Interviewer: The target is a DUF2383 domain-containing protein from Methylibium sp.

Target sequence: MKTDEVRATLSELIEGCNSNAQALRSAGQQAKSQELRKLLERRAEECAEAANKLRLELDRTDGHPPTGEGRSDLEILEQCEHSENRTKKNYENALSRELPEPIKEVVRKQHEGVLRNHGQIKALRDRMRSSA

Starting minibinder: SRLRRLLIEIARENFDTAEILIRHFGGGDDRPVERDARRIYRALDRGAPIDRLERLARQLLRDARGSSARAFVEVNVRQFRAVLRLRRLLDD

Designer: All the structures and changes in binding here are computed predictions, not measurements.

Interviewer: The first round makes T17L+V75N in the binder. What happens?

Designer: Predicted affinity falls steeply, and the start remains the current lead. Its Thr17, in helix 1, rests against the target's Leu24 and hydrogen-bonds to Arg43, while its Val75, in helix 4, meets the target's Tyr91 and Gln110. Leucine cannot make that hydrogen bond, and asparagine makes a greasy contact polar. Either could be costly, but the new complex is too uncertain to interpret.

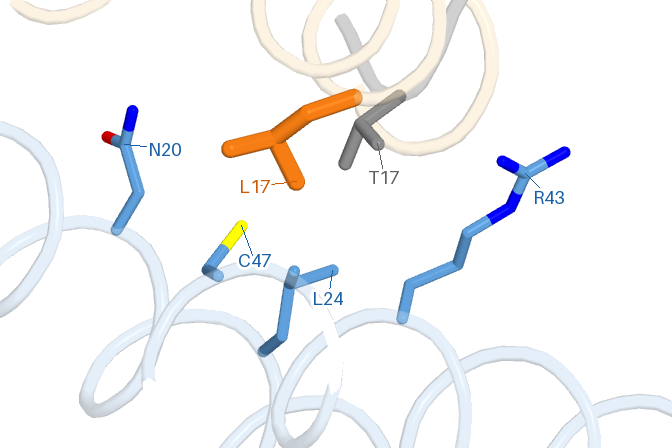
T17L near the target's Asn20, Leu24, Arg43 and Cys47, with the old side chain gray, the new one orange and target residues blue. The close-ups each come from a single predicted structure, whose polar contacts are dashed; the description keeps to bonds found in a majority of the models.

Interviewer: What about R85Q+L86S, both in helix 4?

Designer: That scores far below the current lead, with no reliable placement on the target. The binder's Arg85 normally forms a salt bridge with the target's Glu12, and its Leu86 covers the target's Val6, Thr9 and Leu10. Glutamine gives up the charge and serine most of the nonpolar surface. Both are plausible losses, and this round cannot separate them.

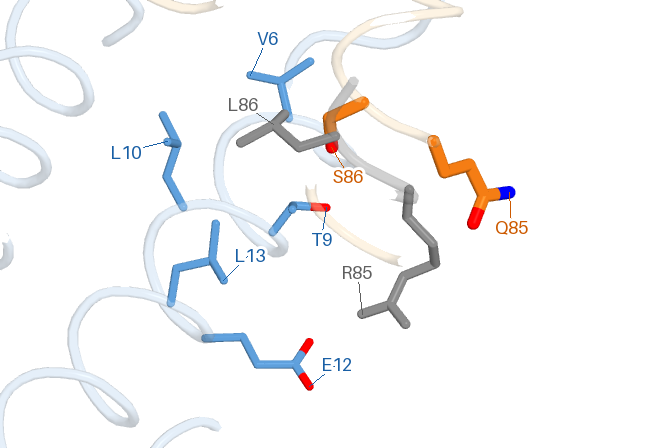
R85Q+L86S beside the target's Val6, Thr9, Leu10, Glu12 and Leu13.

Interviewer: And G26A+L89I?

Designer: Computed binding goes down sharply, and the binder's position becomes uncertain. Its Gly26, in a loop, only grazes the target's Ile103, while its Leu89, in helix 4, lies against the target's Glu5 and Val6. The loop may need glycine's backbone freedom, or isoleucine's branch near the backbone may fit poorly. The contacts don't settle it.

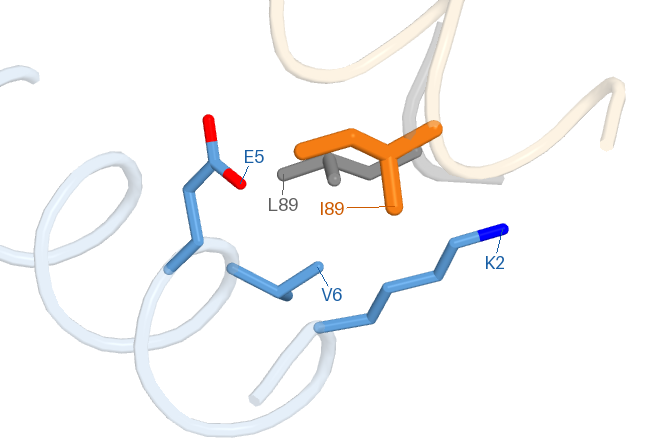
L89I with the target's Lys2, Glu5 and Val6.

Interviewer: How does I10Q do by itself?

Designer: It is a much poorer predicted binder, again without a trustworthy complex. Ile10, in the binder's helix 1, sits against the target's Ala50 and Leu54. Neither side chain can hydrogen-bond with glutamine, so I infer that this patch needs a nonpolar partner. The start is still the current lead.

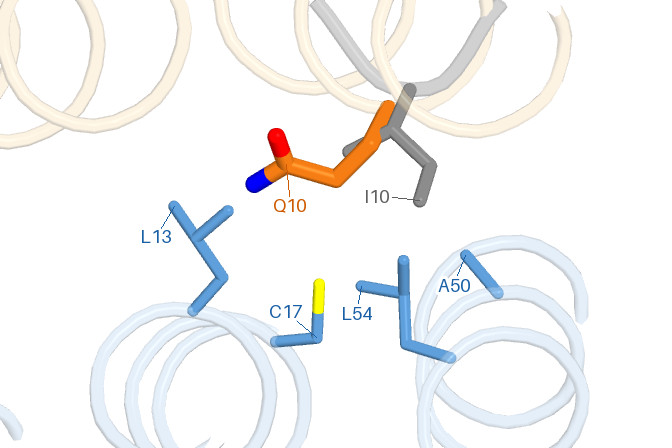
I10Q facing the target's Leu13, Cys17, Ala50 and Leu54.

Interviewer: Next is Q79M, in helix 4.

Designer: Predicted affinity rises, and this becomes the current lead. The binder's Gln79 hydrogen-bonds to the target's Asn20, whereas Met79 settles against the target's Gly16. Glycine has no side chain, leaving room on the helix surface for a flexible, nonpolar group. Filling that space appears to be worth more than the hydrogen bond.

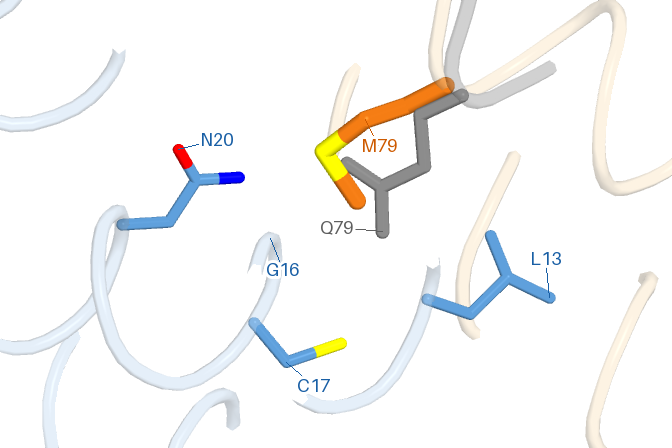
Q79M among the target's Leu13, Gly16, Cys17 and Asn20.

Interviewer: With Met79 in place, what does E13M+V75H do?

Designer: It scores about level, so it isn't kept. In helix 1, the binder's Glu13 forms a salt bridge with the target's Arg43 but sits near the like-charged Glu46. Met13 gives up both the attraction and the repulsion, and leans on the target's Glu46 and Cys47. His75 keeps valine's contacts with the target's Tyr91 and Gln110 and adds hydrogen bonds to Asn20 and Tyr91. The binder's Met79 also reaches the target's Cys17. Gains and losses may cancel.

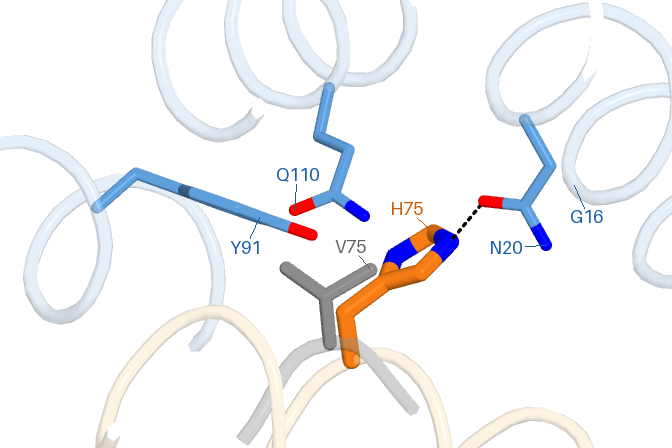
V75H near the target's Gly16, Asn20, Tyr91 and Gln110.

Interviewer: What comes of T17N+D45S?

Designer: It comes out ahead in the prediction, and both swaps join the current lead. Once Met79 is present, the binder's Thr17 has only its contact with the target's Leu24. Asn17 keeps that, lies against the target's Arg43 and restores the hydrogen bond to it, a natural role for an amide oxygen. The binder's Phe25 also picks up the target's Ala27. Position 45, in the binder's helix 2, has no lasting target contact with either residue. Asn17 is thus the likelier contributor, though it isn't tested alone.

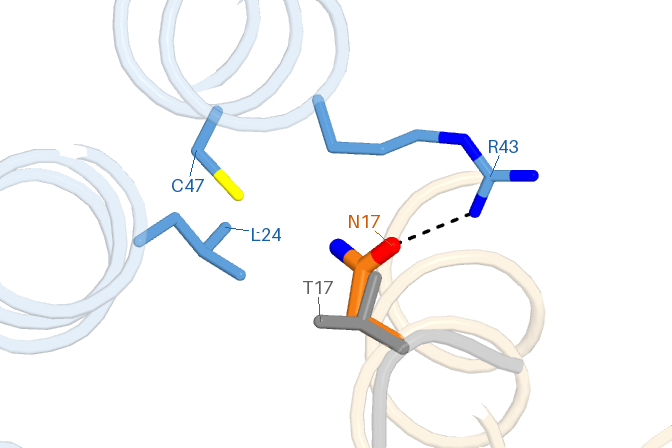
T17N beside the target's Leu24, Arg43 and Cys47.

Interviewer: And V75A+L86V?

Designer: Computed binding holds roughly steady, and the current lead stays. The binder's Ala75 still reaches the target's Tyr91 and Gln110. Val86 keeps the target's Thr9 but loses Val6 and Leu10, while the binder's Leu3 now meets Leu10, perhaps compensating. Smaller nonpolar side chains seem tolerable at both positions.

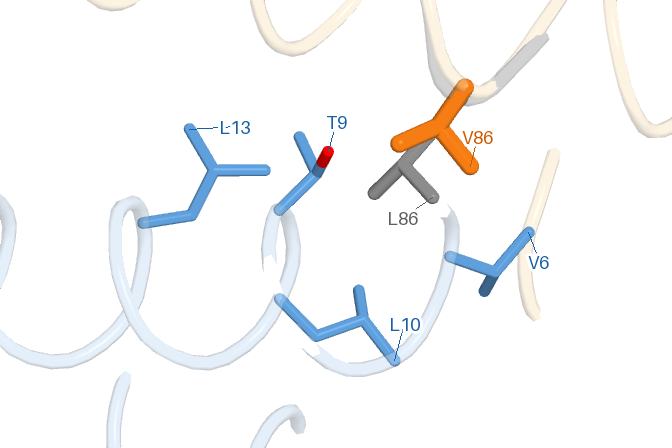
L86V with the target's Val6, Thr9, Leu10 and Leu13.

Interviewer: How about I10V+D16E, both in helix 1?

Designer: Predicted affinity is essentially unchanged, so neither is adopted. The binder's Val10 only brushes the target's Cys17, Ala50 and Leu54, and its Glu16 preserves the salt bridge that Asp16 makes with the target's Arg43. Set beside I10Q, this suggests that staying nonpolar matters more at position 10 than filling all the space.

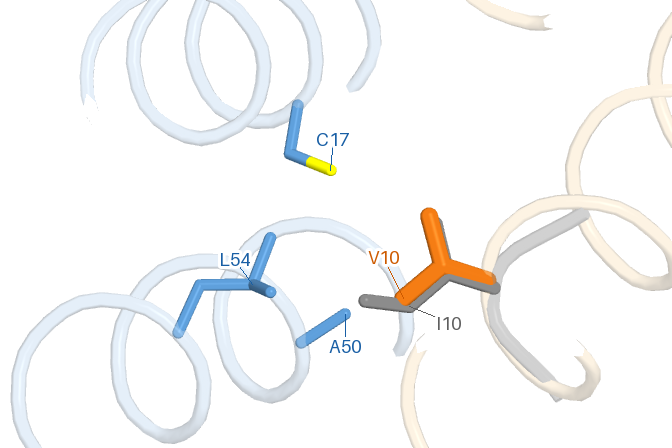
I10V opposite the target's Cys17, Ala50 and Leu54.

Interviewer: Then R2M+L86I?

Designer: It draws level in the prediction and isn't carried forward. Arg2, in the binder's helix 1, pairs with the target's Glu57 but lies against the positively charged Arg60. Met2 loses the bridge and the repulsion together, hardly reaching Arg60, which may be an even trade. Ile86 holds the target's Thr9 and Leu10 without Val6, and the binder's Phe25 gains the target's Ala31.

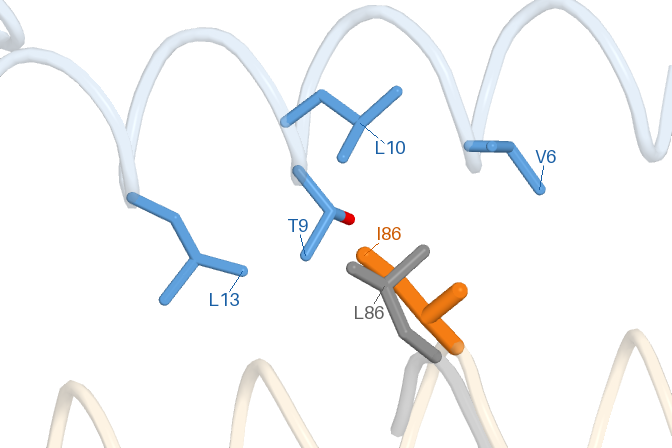
L86I alongside the target's Val6, Thr9, Leu10 and Leu13.

Interviewer: What does L3I+R70K give?

Designer: It scores below the current lead. Ile3, in the binder's helix 1, touches the target's Glu57 just as Leu3 does. In helix 4, the binder's Arg70 sits near the target's Arg97, and Lys70 leaves that unfavorable pairing with no stable contact in its place. These contacts don't explain the drop.

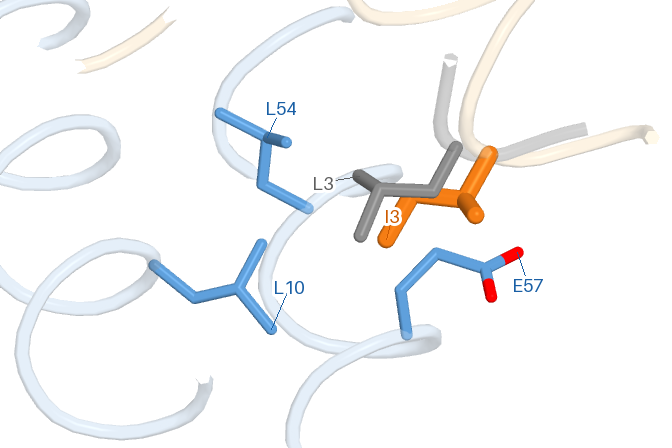
L3I near the target's Leu10, Leu54 and Glu57.

Interviewer: And L21G+N76L?

Designer: Computed binding goes down a long way, and no dependable arrangement emerges. Leu21, in the binder's helix 1, covers the target's Leu24 and Val106. Glycine removes that nonpolar contact and tends to destabilize helices. The binder's Asn76, in helix 4, lightly touches the target's Asn20 and Gln110, polar neighbors that may not suit leucine. Either swap could be responsible.

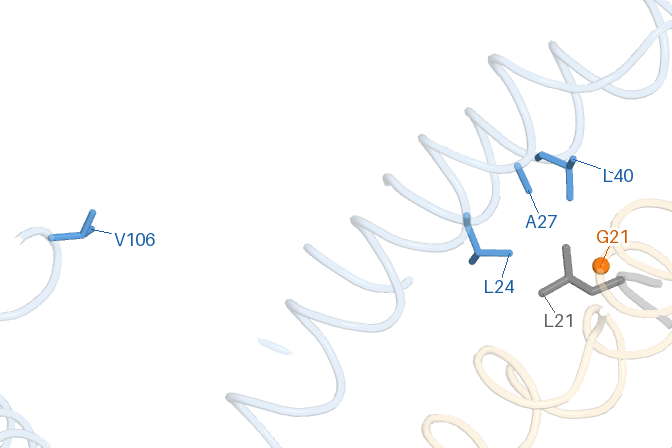
L21G with the target's Leu24, Ala27, Leu40 and Val106.

Interviewer: What happens with N14Q+N17S, in helix 1?

Designer: It comes out behind in the prediction. The binder's Ser17 still touches the target's Leu24 but loses Arg43, hydrogen bond included, perhaps because it has less reach than asparagine. Gln14 gives up Asn14's faint contact with the target's Asn20 and Cys47, and the binder's Phe25 loses the target's Ala27. That fits a useful role for Asn17, although Gln14 may share the cost.

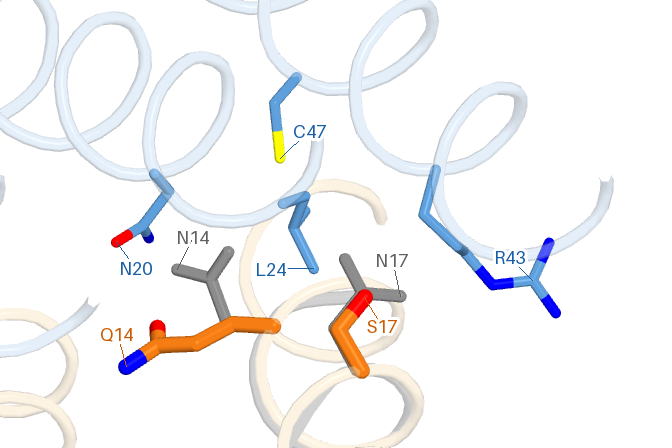
N14Q+N17S around the target's Asn20, Leu24, Arg43 and Cys47.

Interviewer: How does F25L+A82R fare?

Designer: It is a poorer predicted binder. Phe25, ending the binder's helix 1, spans the target's Ala27, Leu36, Leu40, Pro102 and Ile103, and the smaller leucine loses Leu36 and Leu40. In helix 4, Arg82 keeps alanine's contact with the target's Leu13, adds Thr9 and forms a salt bridge with Glu12. But the binder's Arg85 switches from Glu12 to the target's Glu5. The new bridge therefore displaces an existing one, and the gains apparently fail to offset the lost nonpolar contact.

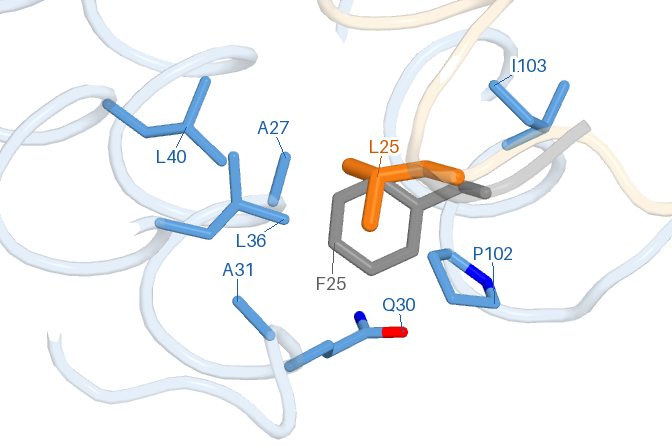
F25L among the target's Ala27, Leu36, Leu40, Pro102 and Ile103.

Interviewer: E13M+V75H comes up again, now on top of Q79M+T17N+D45S. What is the result?

Designer: Predicted affinity rises, making this the current lead. In this background the binder's Glu13 has no salt bridge with the target's Arg43, only the repulsion from Glu46. Met13 removes that and lies against the target's Glu46 and Cys47. His75 trades the target's Tyr91 and Gln110 for a hydrogen bond to Asn20, and the binder's Asn14 and Asn76 now bond to Asn20 too. Its Phe72 loses the target's Val106. Perhaps the pair helps now because Glu13 has no bridge left to sacrifice, though neither swap is isolated.

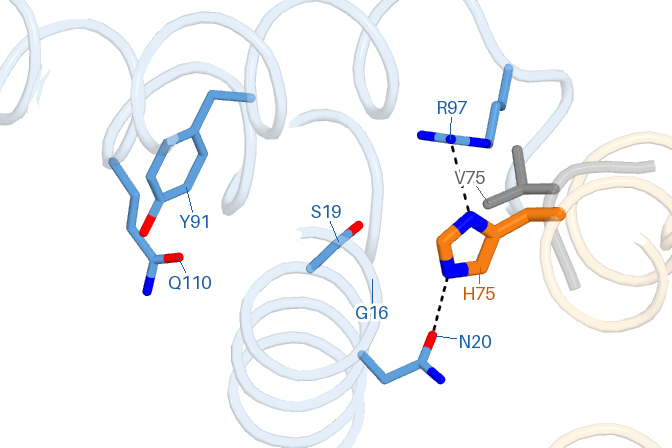
V75H near the target's Ser19, Asn20, Tyr91, Arg97 and Gln110.

Interviewer: And R70N+M79R?

Designer: Computed binding goes down, so the current lead stands. The binder's position 70 has no persistent target contact before or after. Its Met79 lies across the target's Leu13, Gly16 and Cys17, whereas Arg79 turns to a salt bridge with Glu12. The binder's Asn14 and Asn76 lose their bonds to the target's Asn20. New contacts, from binder Phe25, Phe72 and His75 to target Ala31, Val106 and Tyr91 respectively, evidently don't compensate. Together with Q79M, this suggests that position 79 does better nonpolar.

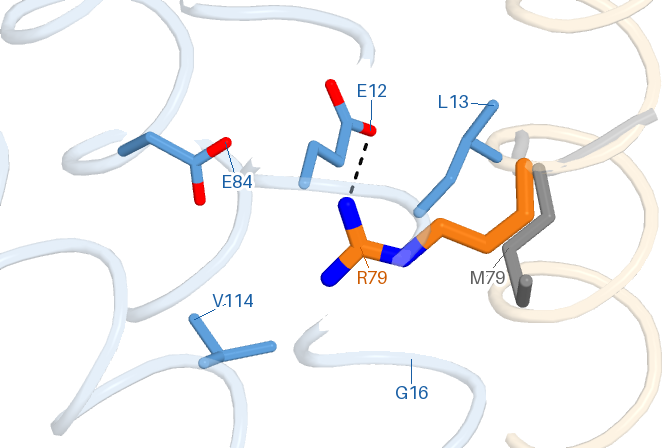
M79R, with the old binder laid onto the new pose, near the target's Glu12, Leu13, Gly16, Glu84 and Val114.

Interviewer: Which design is best overall?

Designer: The one carrying E13M+T17N+D45S+V75H+Q79M. It scores far above the start, and its interface is predicted with confidence.

Final sequence: SRLRRLLIEIARMNFDNAEILIRHFGGGDDRPVERDARRIYRALSRGAPIDRLERLARQLLRDARGSSARAFVEHNVRMFRAVLRLRRLLDD

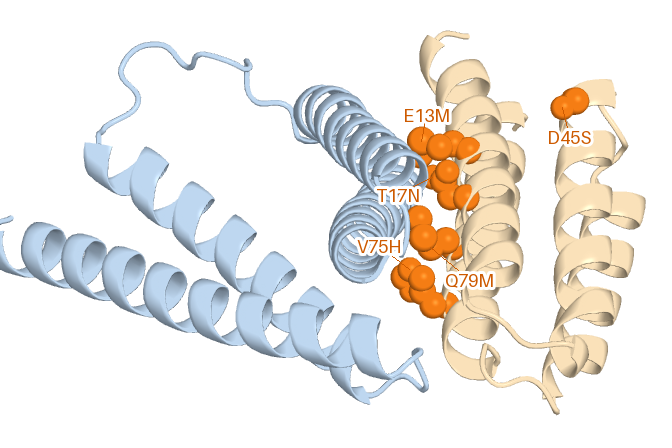
The whole final complex, with the target pale blue, the binder pale orange and side chains that differ from the start as orange spheres.

Interviewer: So what does this target want from a binder?

Designer: The predictions favor nonpolar side chains along binder helices 1 and 4. Leu6 and Ile10 cover the target's patch around Leu54, Met79 covers Leu13, Gly16 and Cys17, and Leu86 and Leu89 cover the area around Val6. Leu21 meets the target's Leu24, and the large Phe25 meets Ala27 and Leu40. Valine seems acceptable at binder position 10, and valine or isoleucine at 86.

They also favor well-placed polar partners: binder Asp16 and Asn17 for the target's Arg43, Asn14, His75 and Asn76 for its Asn20, and Arg85 for its Glu12. Methionine at binder position 13, opposite the target's Glu46, is favored together with His75 once T17N+D45S is present.

Avoid glutamine at binder position 10 and, judging from paired swaps, serine at 17 or 86, glycine at 21 and a smaller side chain at 25. Be wary of arginine at 79 or 82, since both designs that gain a salt bridge there also give up nonpolar contact and come out behind in the prediction.